# A minibinder against the NAD-dependent epimerase/dehydratase of Halobacillus yeomjeoni

The binder covered a largely helical surface of this target, where tyrosines, methionines and a phenylalanine lay among acidic side chains and a loop arginine. All structures and binding effects described here were predicted by computation, and none was measured.

Target sequence: MLVTVKPCFHWIGYHICSALLQEGVHVVGIDRMENCLSDELYMYIGRNSNFQHFYHIEDKENHIHHNDGEKTVKYDGKNLIIETDQGGWRESIDLPRLYGEWMDIPQTEVETEREFQQWIQHSEAVYIGDFLKSFIPYLLERGNNRDFSFAPVFDNEKEEKNIHATWKNIHFSKPMD

Starting binder, 71 residues: SDLIDRIIALLRERGQPLDPDIERYLRSPRFARMASRYAERQGITSDEELAREVVWFYRFARRYVRRRRAQ

Predicted starting complex, target first:
């Protein structure tokens, strides 16, 4: 199975690519690679033999053509949009507020891990790994007529670990100078 | 300086002469920021070890340079 992800080096797209690769899915990532973060993320998954990157969707179509149940997932800044090459499935999934590694730090009100935890609680943000546990099976199942649904399972200890790992990851930014 | 010199040395060892446009990318602030963040996250403290970790990145650097030439 082949899944195309665009943009693959936005933090949400990157988590989708990583989850698909863990399932043994072949992934084509589309990304213009406009920033330093995209180069770093490529260092982490670009060696995977199931992953191939193109700058533009047109470049993929010139080098790879695989129509057997190929799916495309696009992040448009608010929603995930699922499309198939057959044109029979186009669906927009409203995202909850998400948090996870490589996300942009919520702006100036968040300077400590505690403030980050408070932001998560007040915004009712969901760890992207938990969201993807529902989304990835939904994406990969064929002939499923169910609407997408997501119901997070509360686990305080797991949530504290997710918050800590995310904060450690996103707070790790330092100026080059 | 030392990182770039070590990368060049490793590429020469593998018989891969360094394209001047690729060297320009490797000396760019963009590469320097990525390499620094990668080293910090991986706990790499020596330029020699970092160079070994990123030398495979040469394939990406070649694609980046080709794309700039095409535009």
């Amino acid at each position: 199975m082949l899944v195309t992800v665009k943009p693959c080096f936005h933090w949400i797209g990157y988590h989708i690519c990583s989850a698909l690769l863990q399932e043994g899915v072949h992934v084509v990532g589309i990304d213009r690679m406009e920033n330093c973060l995209s180069d770093e993320l490529y260092m982490y998954i670009g060696r995977n033999s199931n992953f191939q990157h193109f700058y533009h969707i047109e470049d993929k179509e010139n080098h790879i053509h695989h129509n057997d149940g190929e799916k495309t997932v696009k992040y448009d800044g608010k929603n995930l949009i699922i499309e198939t090459d057959q044109g029979g499935w186009r669906e927009s999934i409203d995202l909850p507020r998400l948090y996870g590694e490589w996300m942009d730090i919520p702006q100036t009100e968040v300077e400590t891990e505690r403030e980050f935890q408070q932001w998560i609680q007040h915004s009712e943000a969901v760890y992207i790994g938990d969201f993807l546990k529902s989304f990835i099976p939904y994406l990969l199942e064929r002939g499923n007529n169910r609407d997408f649904s997501f119901a997070p399972v509360f686990d305080n200890e797991k949530e504290e670990k997710n918050i800590h790992a995310t904060w450690k990851n996103i707070h790790f930014s330092k100026p080059m100078d | 300086s030392d990182l770039i010199d070590r990368i060049i040395a490793l590429l020469r060892e593998r018989g891969q002469p360094l394209d001047p446009d690729i060297e320009r990318y490797l000396r760019s602030p963009r590469f320097a920021r990525m390499a620094s963040r990668y080293a910090e996250r991986q706990g790499i403290t020596s330029d020699e070890e970092l160079a070994r970790e990123v030398v495979w990145f040469y394939r990406f650097a070649r694609r980046y340079v080709r794309r700039r030439r095409a535009q």

Binder helix 3 ran past the target's Asp39, Glu40, Met43 and Phe172, while helix 4 faced its Tyr42, Met43, Arg47 and Tyr55. Each variant was built on, and compared with, the incumbent, the best design so far. Mutations always refer to the binder.

## The surface around target Asp39 and Met43

Variant 1 combined R30M and Y38H in helix 3 with R63S in helix 4, and was predicted to bind far worse. Binder Arg30 had formed a salt bridge with target Asp39, Tyr38 had rested on target Met43 and Tyr44, and Arg63 had hydrogen-bonded to target Tyr42. No reliable pose emerged, and the three effects could not be separated.

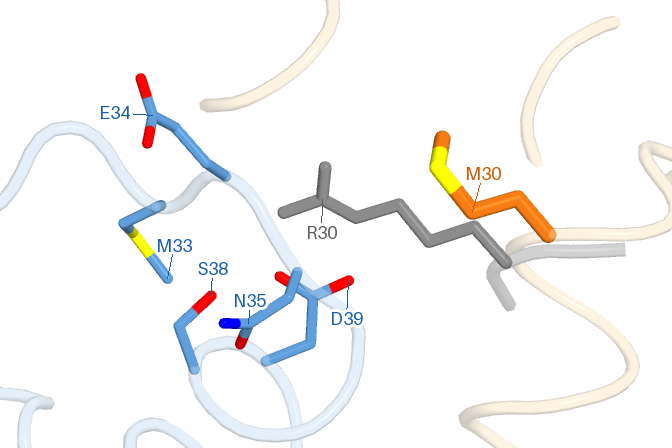
R30M overlaid on the earlier pose near target Met33 and Asp39, with the old side chain gray, the new one orange and target residues blue. Dashes in these pictures mark polar contacts in a single prediction; some don't hold up in repeat predictions, and the text doesn't count them.

R41M and F57P, in variant 2, were computed to be unfavorable and left the pose uncertain. Methionine could not keep binder Arg41's salt bridge to target Glu40. Proline removed a ring lying against target Tyr42 and Met43, and may have distorted helix 4.

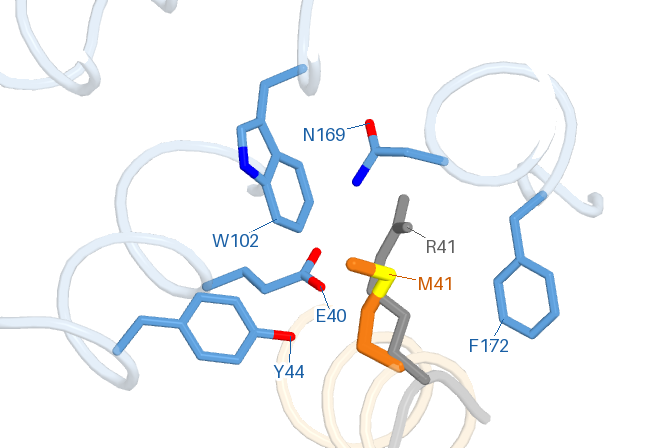
R41M overlaid on the earlier pose near target Glu40, Trp102 and Phe172.

With R30H, A32L and Y38H, all in helix 3, variant 3 was much less likely to bind, by the model, and had no dependable pose. Binder Ala32 had made no lasting contact. Y38H recurred from variant 1, hinting that the smaller, more polar ring suited target Met43 and Tyr44 poorly.

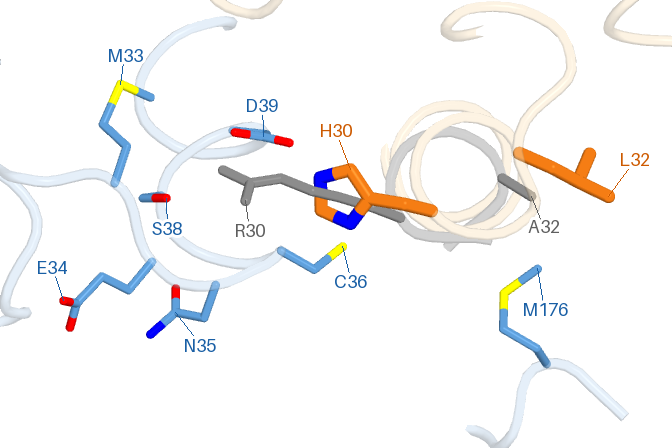
R30H and A32L overlaid on the earlier pose near target Asn35 and Asp39.

Variant 4 carried R30G, M34F and R67S, which were predicted to destabilize the complex greatly. Its placement was unresolved. Two binder arginines lost their salt-bridging groups, and a rigid ring may have crowded the site where binder Met34 had touched target Asp39, Glu40 and Met43.

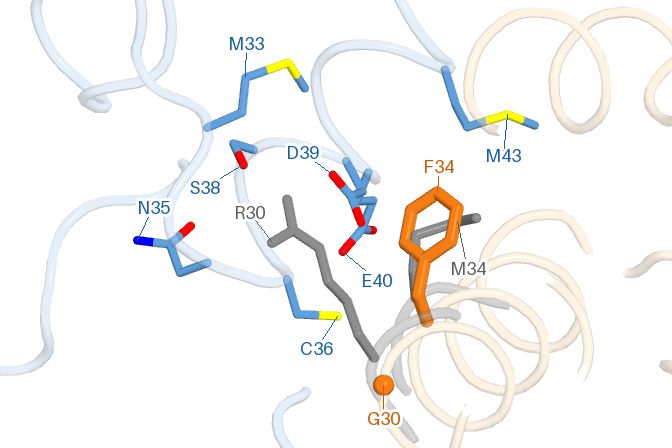
M34F and R30G overlaid on the earlier pose near target Asp39, Glu40 and Met43.

M34I, E40V and R63E made variant 5, which was predicted to bind far better and became the incumbent. Binder Ile34 kept methionine's partners, Val40 gave up contact with target Phe172, and Glu63 only grazed target Tyr42. The pose shifted: binder Arg37 reached target Phe172, Tyr38 hydrogen-bonded to target Arg47, and Arg41 settled on target Tyr44, while hydrogen bonds from binder Tyr25, Arg30 and Glu53 disappeared. The new seating may explain the gain, but no single mutation could be credited.

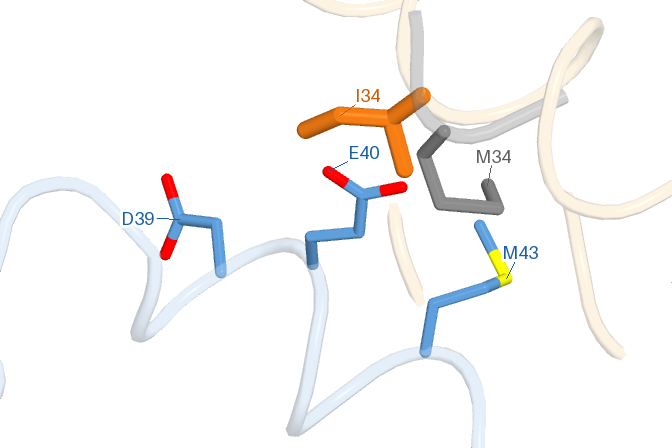
M34I near target Asp39, Glu40 and Met43, with the old binder overlaid on the new pose.

## Target Glu40, Phe172 and the Arg47 loop

Variant 6 introduced D19E in a loop, R37H in helix 3 and R52G in helix 4, with essentially no change in predicted binding. Binder His37 replaced the salt bridge to target Glu40 with a hydrogen bond and still lay on target Phe172, plausibly covering both of arginine's roles. The other two positions made little or no contact.

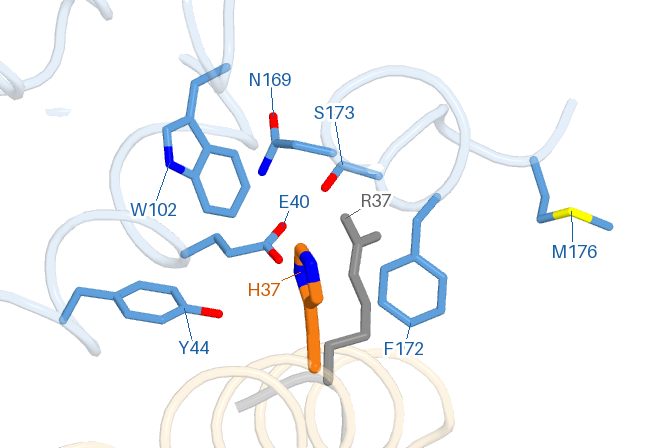
R37H near target Glu40 and Phe172.

R37H returned alongside V40E and R59V in variant 7, which was computed to be strongly unfavorable and gave no trustworthy pose. Since histidine had just been tolerated, suspicion fell on the others. Yet binder Val40 had lacked a steady partner and Arg59 had only brushed target Gly46 and Arg47, so contacts explained little.

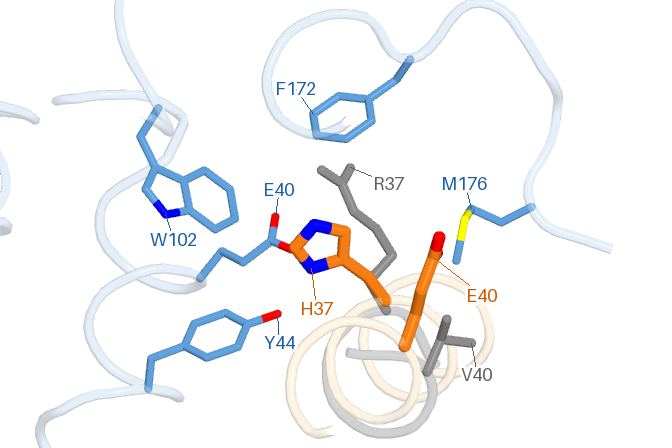
R37H and V40E overlaid on the earlier pose near target Glu40 and Phe172.

For variant 8, R30Q, W56Y and E63R were predicted to destabilize the complex severely. In helix 4, binder Trp56 had spanned target Tyr42, Met43, Gly46 and Arg47 and hydrogen-bonded to the Met43 backbone, whereas the smaller tyrosine held only Arg47. Binder Gln30 also lost the salt bridge to target Asp39, and Arg63 made only glancing contacts.

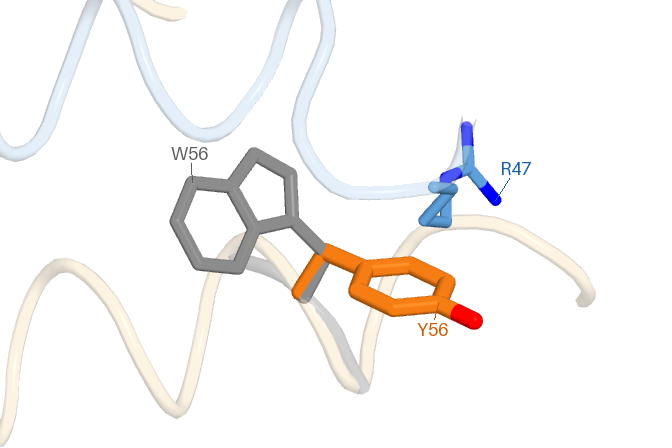
W56Y near target Arg47, with the old binder overlaid on the new pose.

Variant 9, with F31Y, R37H and R41Y in helix 3, was about as likely to bind as the incumbent, by the model. Binder Tyr41 kept only target Tyr44, and Tyr31 lost a faint contact. Binder His37 hydrogen-bonded to target Glu40, Tyr44 and the Phe172 backbone, perhaps offsetting the lost salt bridges.

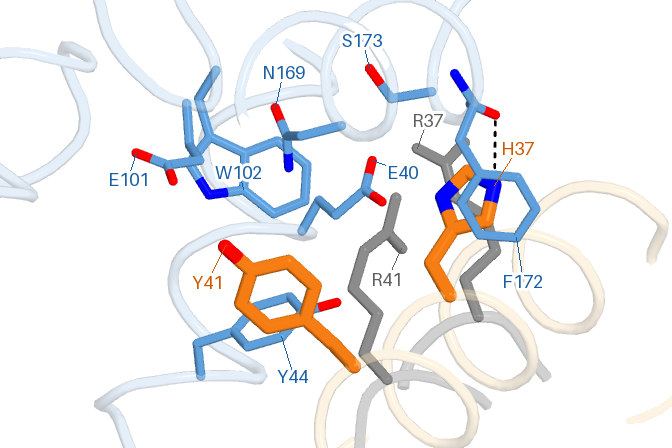
R37H and R41Y near target Glu40, Tyr44 and Phe172.

## Target Tyr42 to Tyr44 and their neighbors

The helix 4 pair F60R and E63S, variant 10, was predicted to bind much worse, with no settled pose. Binder Phe60 had covered target Asp39, Tyr42 and Met43, a largely nonpolar spot likely to disfavor a charge. Binder Glu63 had made little contact.

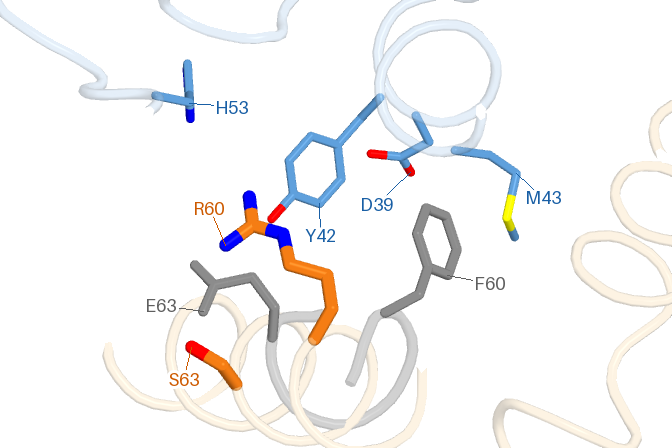
F60R and E63S overlaid on the earlier pose near target Tyr42 and Met43.

R37Q and Q42D in helix 3 were computed to be highly unfavorable in variant 11. Binder Gln37 merely skimmed target Glu40 and Phe172, apparently replacing neither arginine's charge nor its flat packing surface. Binder Asp42 lost glutamine's light touch on target Tyr44.

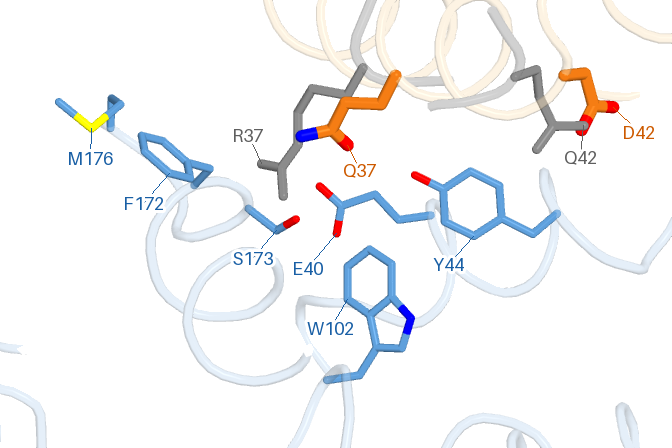
R37Q and Q42D near target Glu40, Tyr44 and Phe172.

Variant 12 paired R37A with Y64F and was far less likely to bind, by the model. Its pose was indeterminate. Alanine was too short to link target Glu40 and Phe172, a likelier cause than removing the hydroxyl from binder Tyr64, which had scarcely met target Asp39.

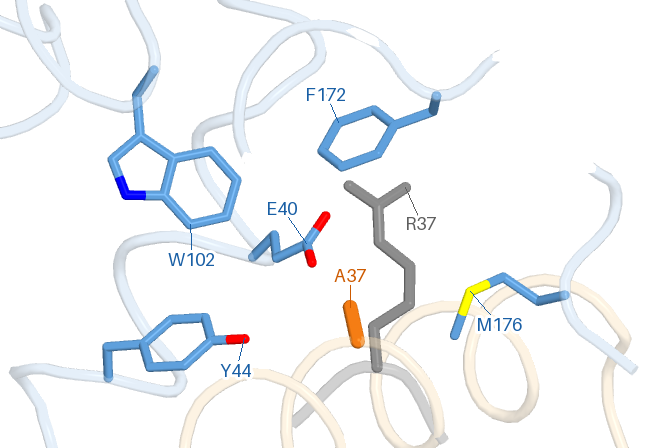
R37A overlaid on the earlier pose near target Glu40 and Phe172.

Y38F and E63Q gave variant 13, predicted to bind far worse. Binder Phe38 still sat on target Met43 and Tyr44 but could not hydrogen-bond to target Arg47, while Gln63 gained a hydrogen bond to target Tyr55. The hydroxyl probably mattered, though it was never removed alone.

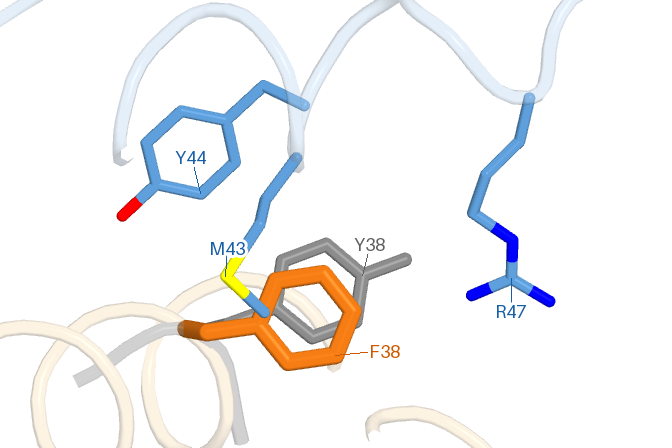
Y38F near target Met43, Tyr44 and Arg47.

## Both helices around target Asp39

In variant 14, R30K, F60M and R67I were predicted to destabilize the complex substantially. Binder Lys30 preserved the salt bridge to target Asp39, but Met60 lost contact with that residue. Binder Ile67, in helix 4, still touched target Tyr55 but lacked arginine's hydrogen bond to it, its Asp39 salt bridge and its Met33 contact.

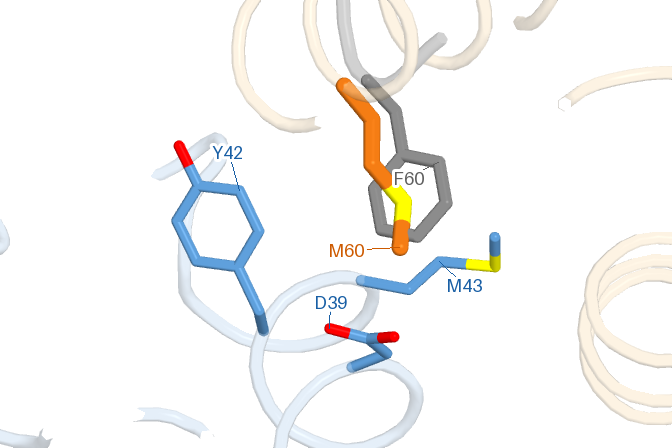
F60M near target Asp39, Tyr42 and Met43.

Variant 15 brought together R37E, F60Y and Y64K, and was computed to be very unfavorable. No credible pose was found. Binder Glu37 would probably repel target Glu40, and Tyr60 added a hydroxyl to a packed site, while Lys64 replaced a marginal contact.

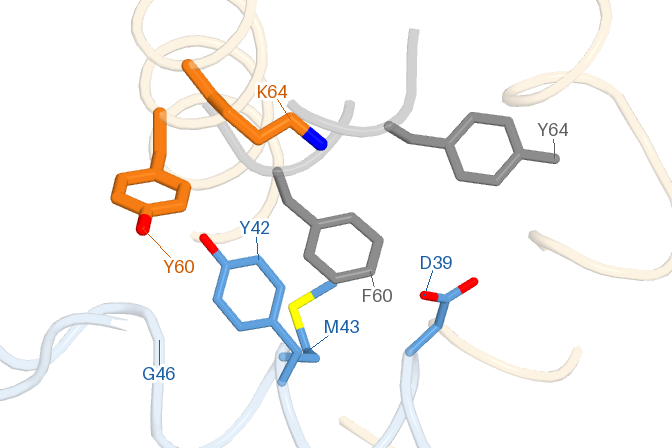
F60Y and Y64K overlaid on the earlier pose near target Asp39, Tyr42 and Met43.

F31L, R37G and F60M left variant 16 much less likely to bind, by the model, and without a clear pose. Binder Phe31 had been peripheral. Glycine removed the side chain serving target Glu40 and Phe172 and may have loosened helix 3, while methionine again replaced the ring over target Tyr42.

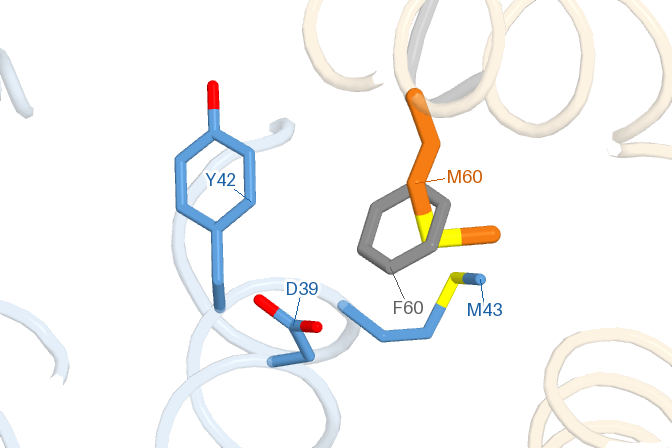
F60M overlaid on the earlier pose near target Asp39, Tyr42 and Met43.

Variant 17 changed helix 4 through F60L, E63S and Y64M, and was predicted to bind much worse. Binder Leu60 kept phenylalanine's partners, Ser63 made a backbone hydrogen bond to target Tyr55, and Met64 lay on target Asp39. Despite new contacts from binder Tyr25 and Arg30, Trp56 lost target Tyr42 and its backbone hydrogen bond, and Arg67 lost its salt bridge. Helix 4 may have been seated less well.

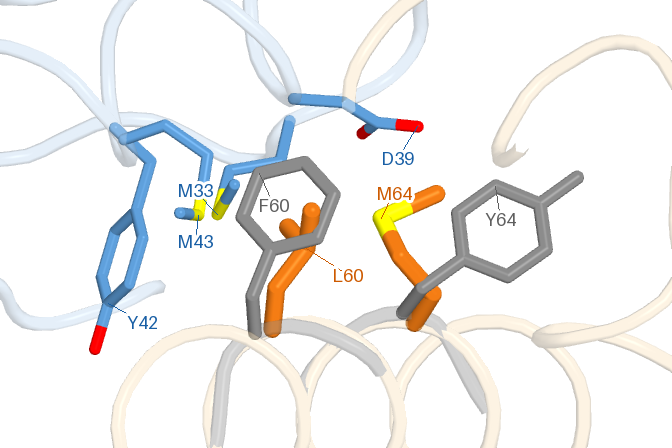
F60L and Y64M near target Asp39, Tyr42 and Met43, with the old binder overlaid on the new pose.

R30H and Q42E, in variant 18, were predicted to stabilize the complex and were carried forward. Binder His30 traded the salt bridge to target Asp39 for a hydrogen bond and packing, Glu42 had no steady partner, and Arg41 gained a hydrogen bond to target Tyr14. Either mutation could have helped. R30H had also appeared in variant 3, but with different companions and an earlier incumbent.

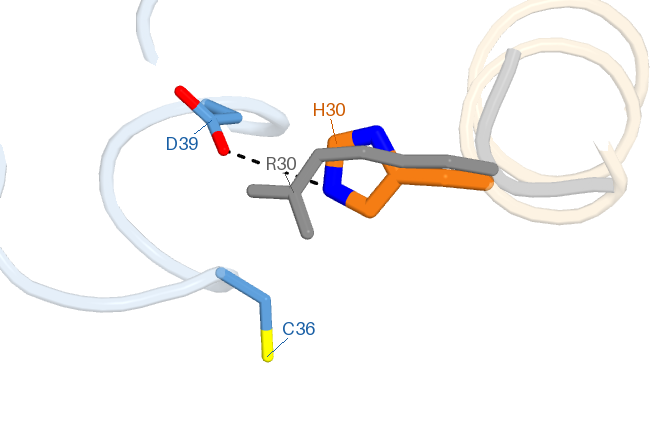
R30H near target Cys36 and Asp39.

## The whole interface

Variant 18 was the best overall, carrying R30H, M34I, E40V, Q42E and R63E. It had a confidently modelled interface and was predicted to bind far better than the starting design.

Final binder: SDLIDRIIALLRERGQPLDPDIERYLRSPHFARIASRYAVREGITSDEELAREVVWFYRFAREYVRRRRAQ

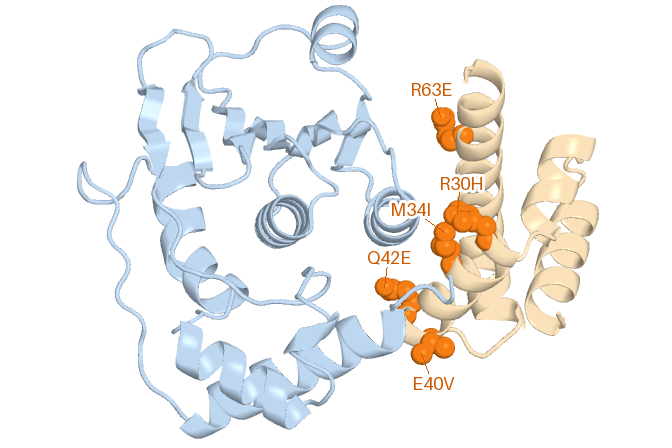
The final complex, with the target pale blue, the binder pale orange and side chains that differ from the start as orange spheres.

The predictions favored a nonpolar center over target Tyr42, Met43 and Tyr44, formed by binder Ile34, Tyr38, Trp56, Phe57 and Phe60. Tryptophan supplied breadth at binder position 56, and tyrosine at 38 supplied both a ring and a hydrogen bond to target Arg47.

Around that center, they favored side chains that both packed and hydrogen-bonded: binder His30 and Arg67 at target Asp39, and arginine or histidine at binder position 37 for target Glu40 and Phe172. Binder Glu53 complemented target Arg47.

They disfavored variants that replaced binder Tyr38, Trp56, Phe60 or Arg67, put proline in helix 4, or placed glycine, alanine, glutamine or glutamate at position 37. Every variant carried several mutations, so these preferences remained inferences.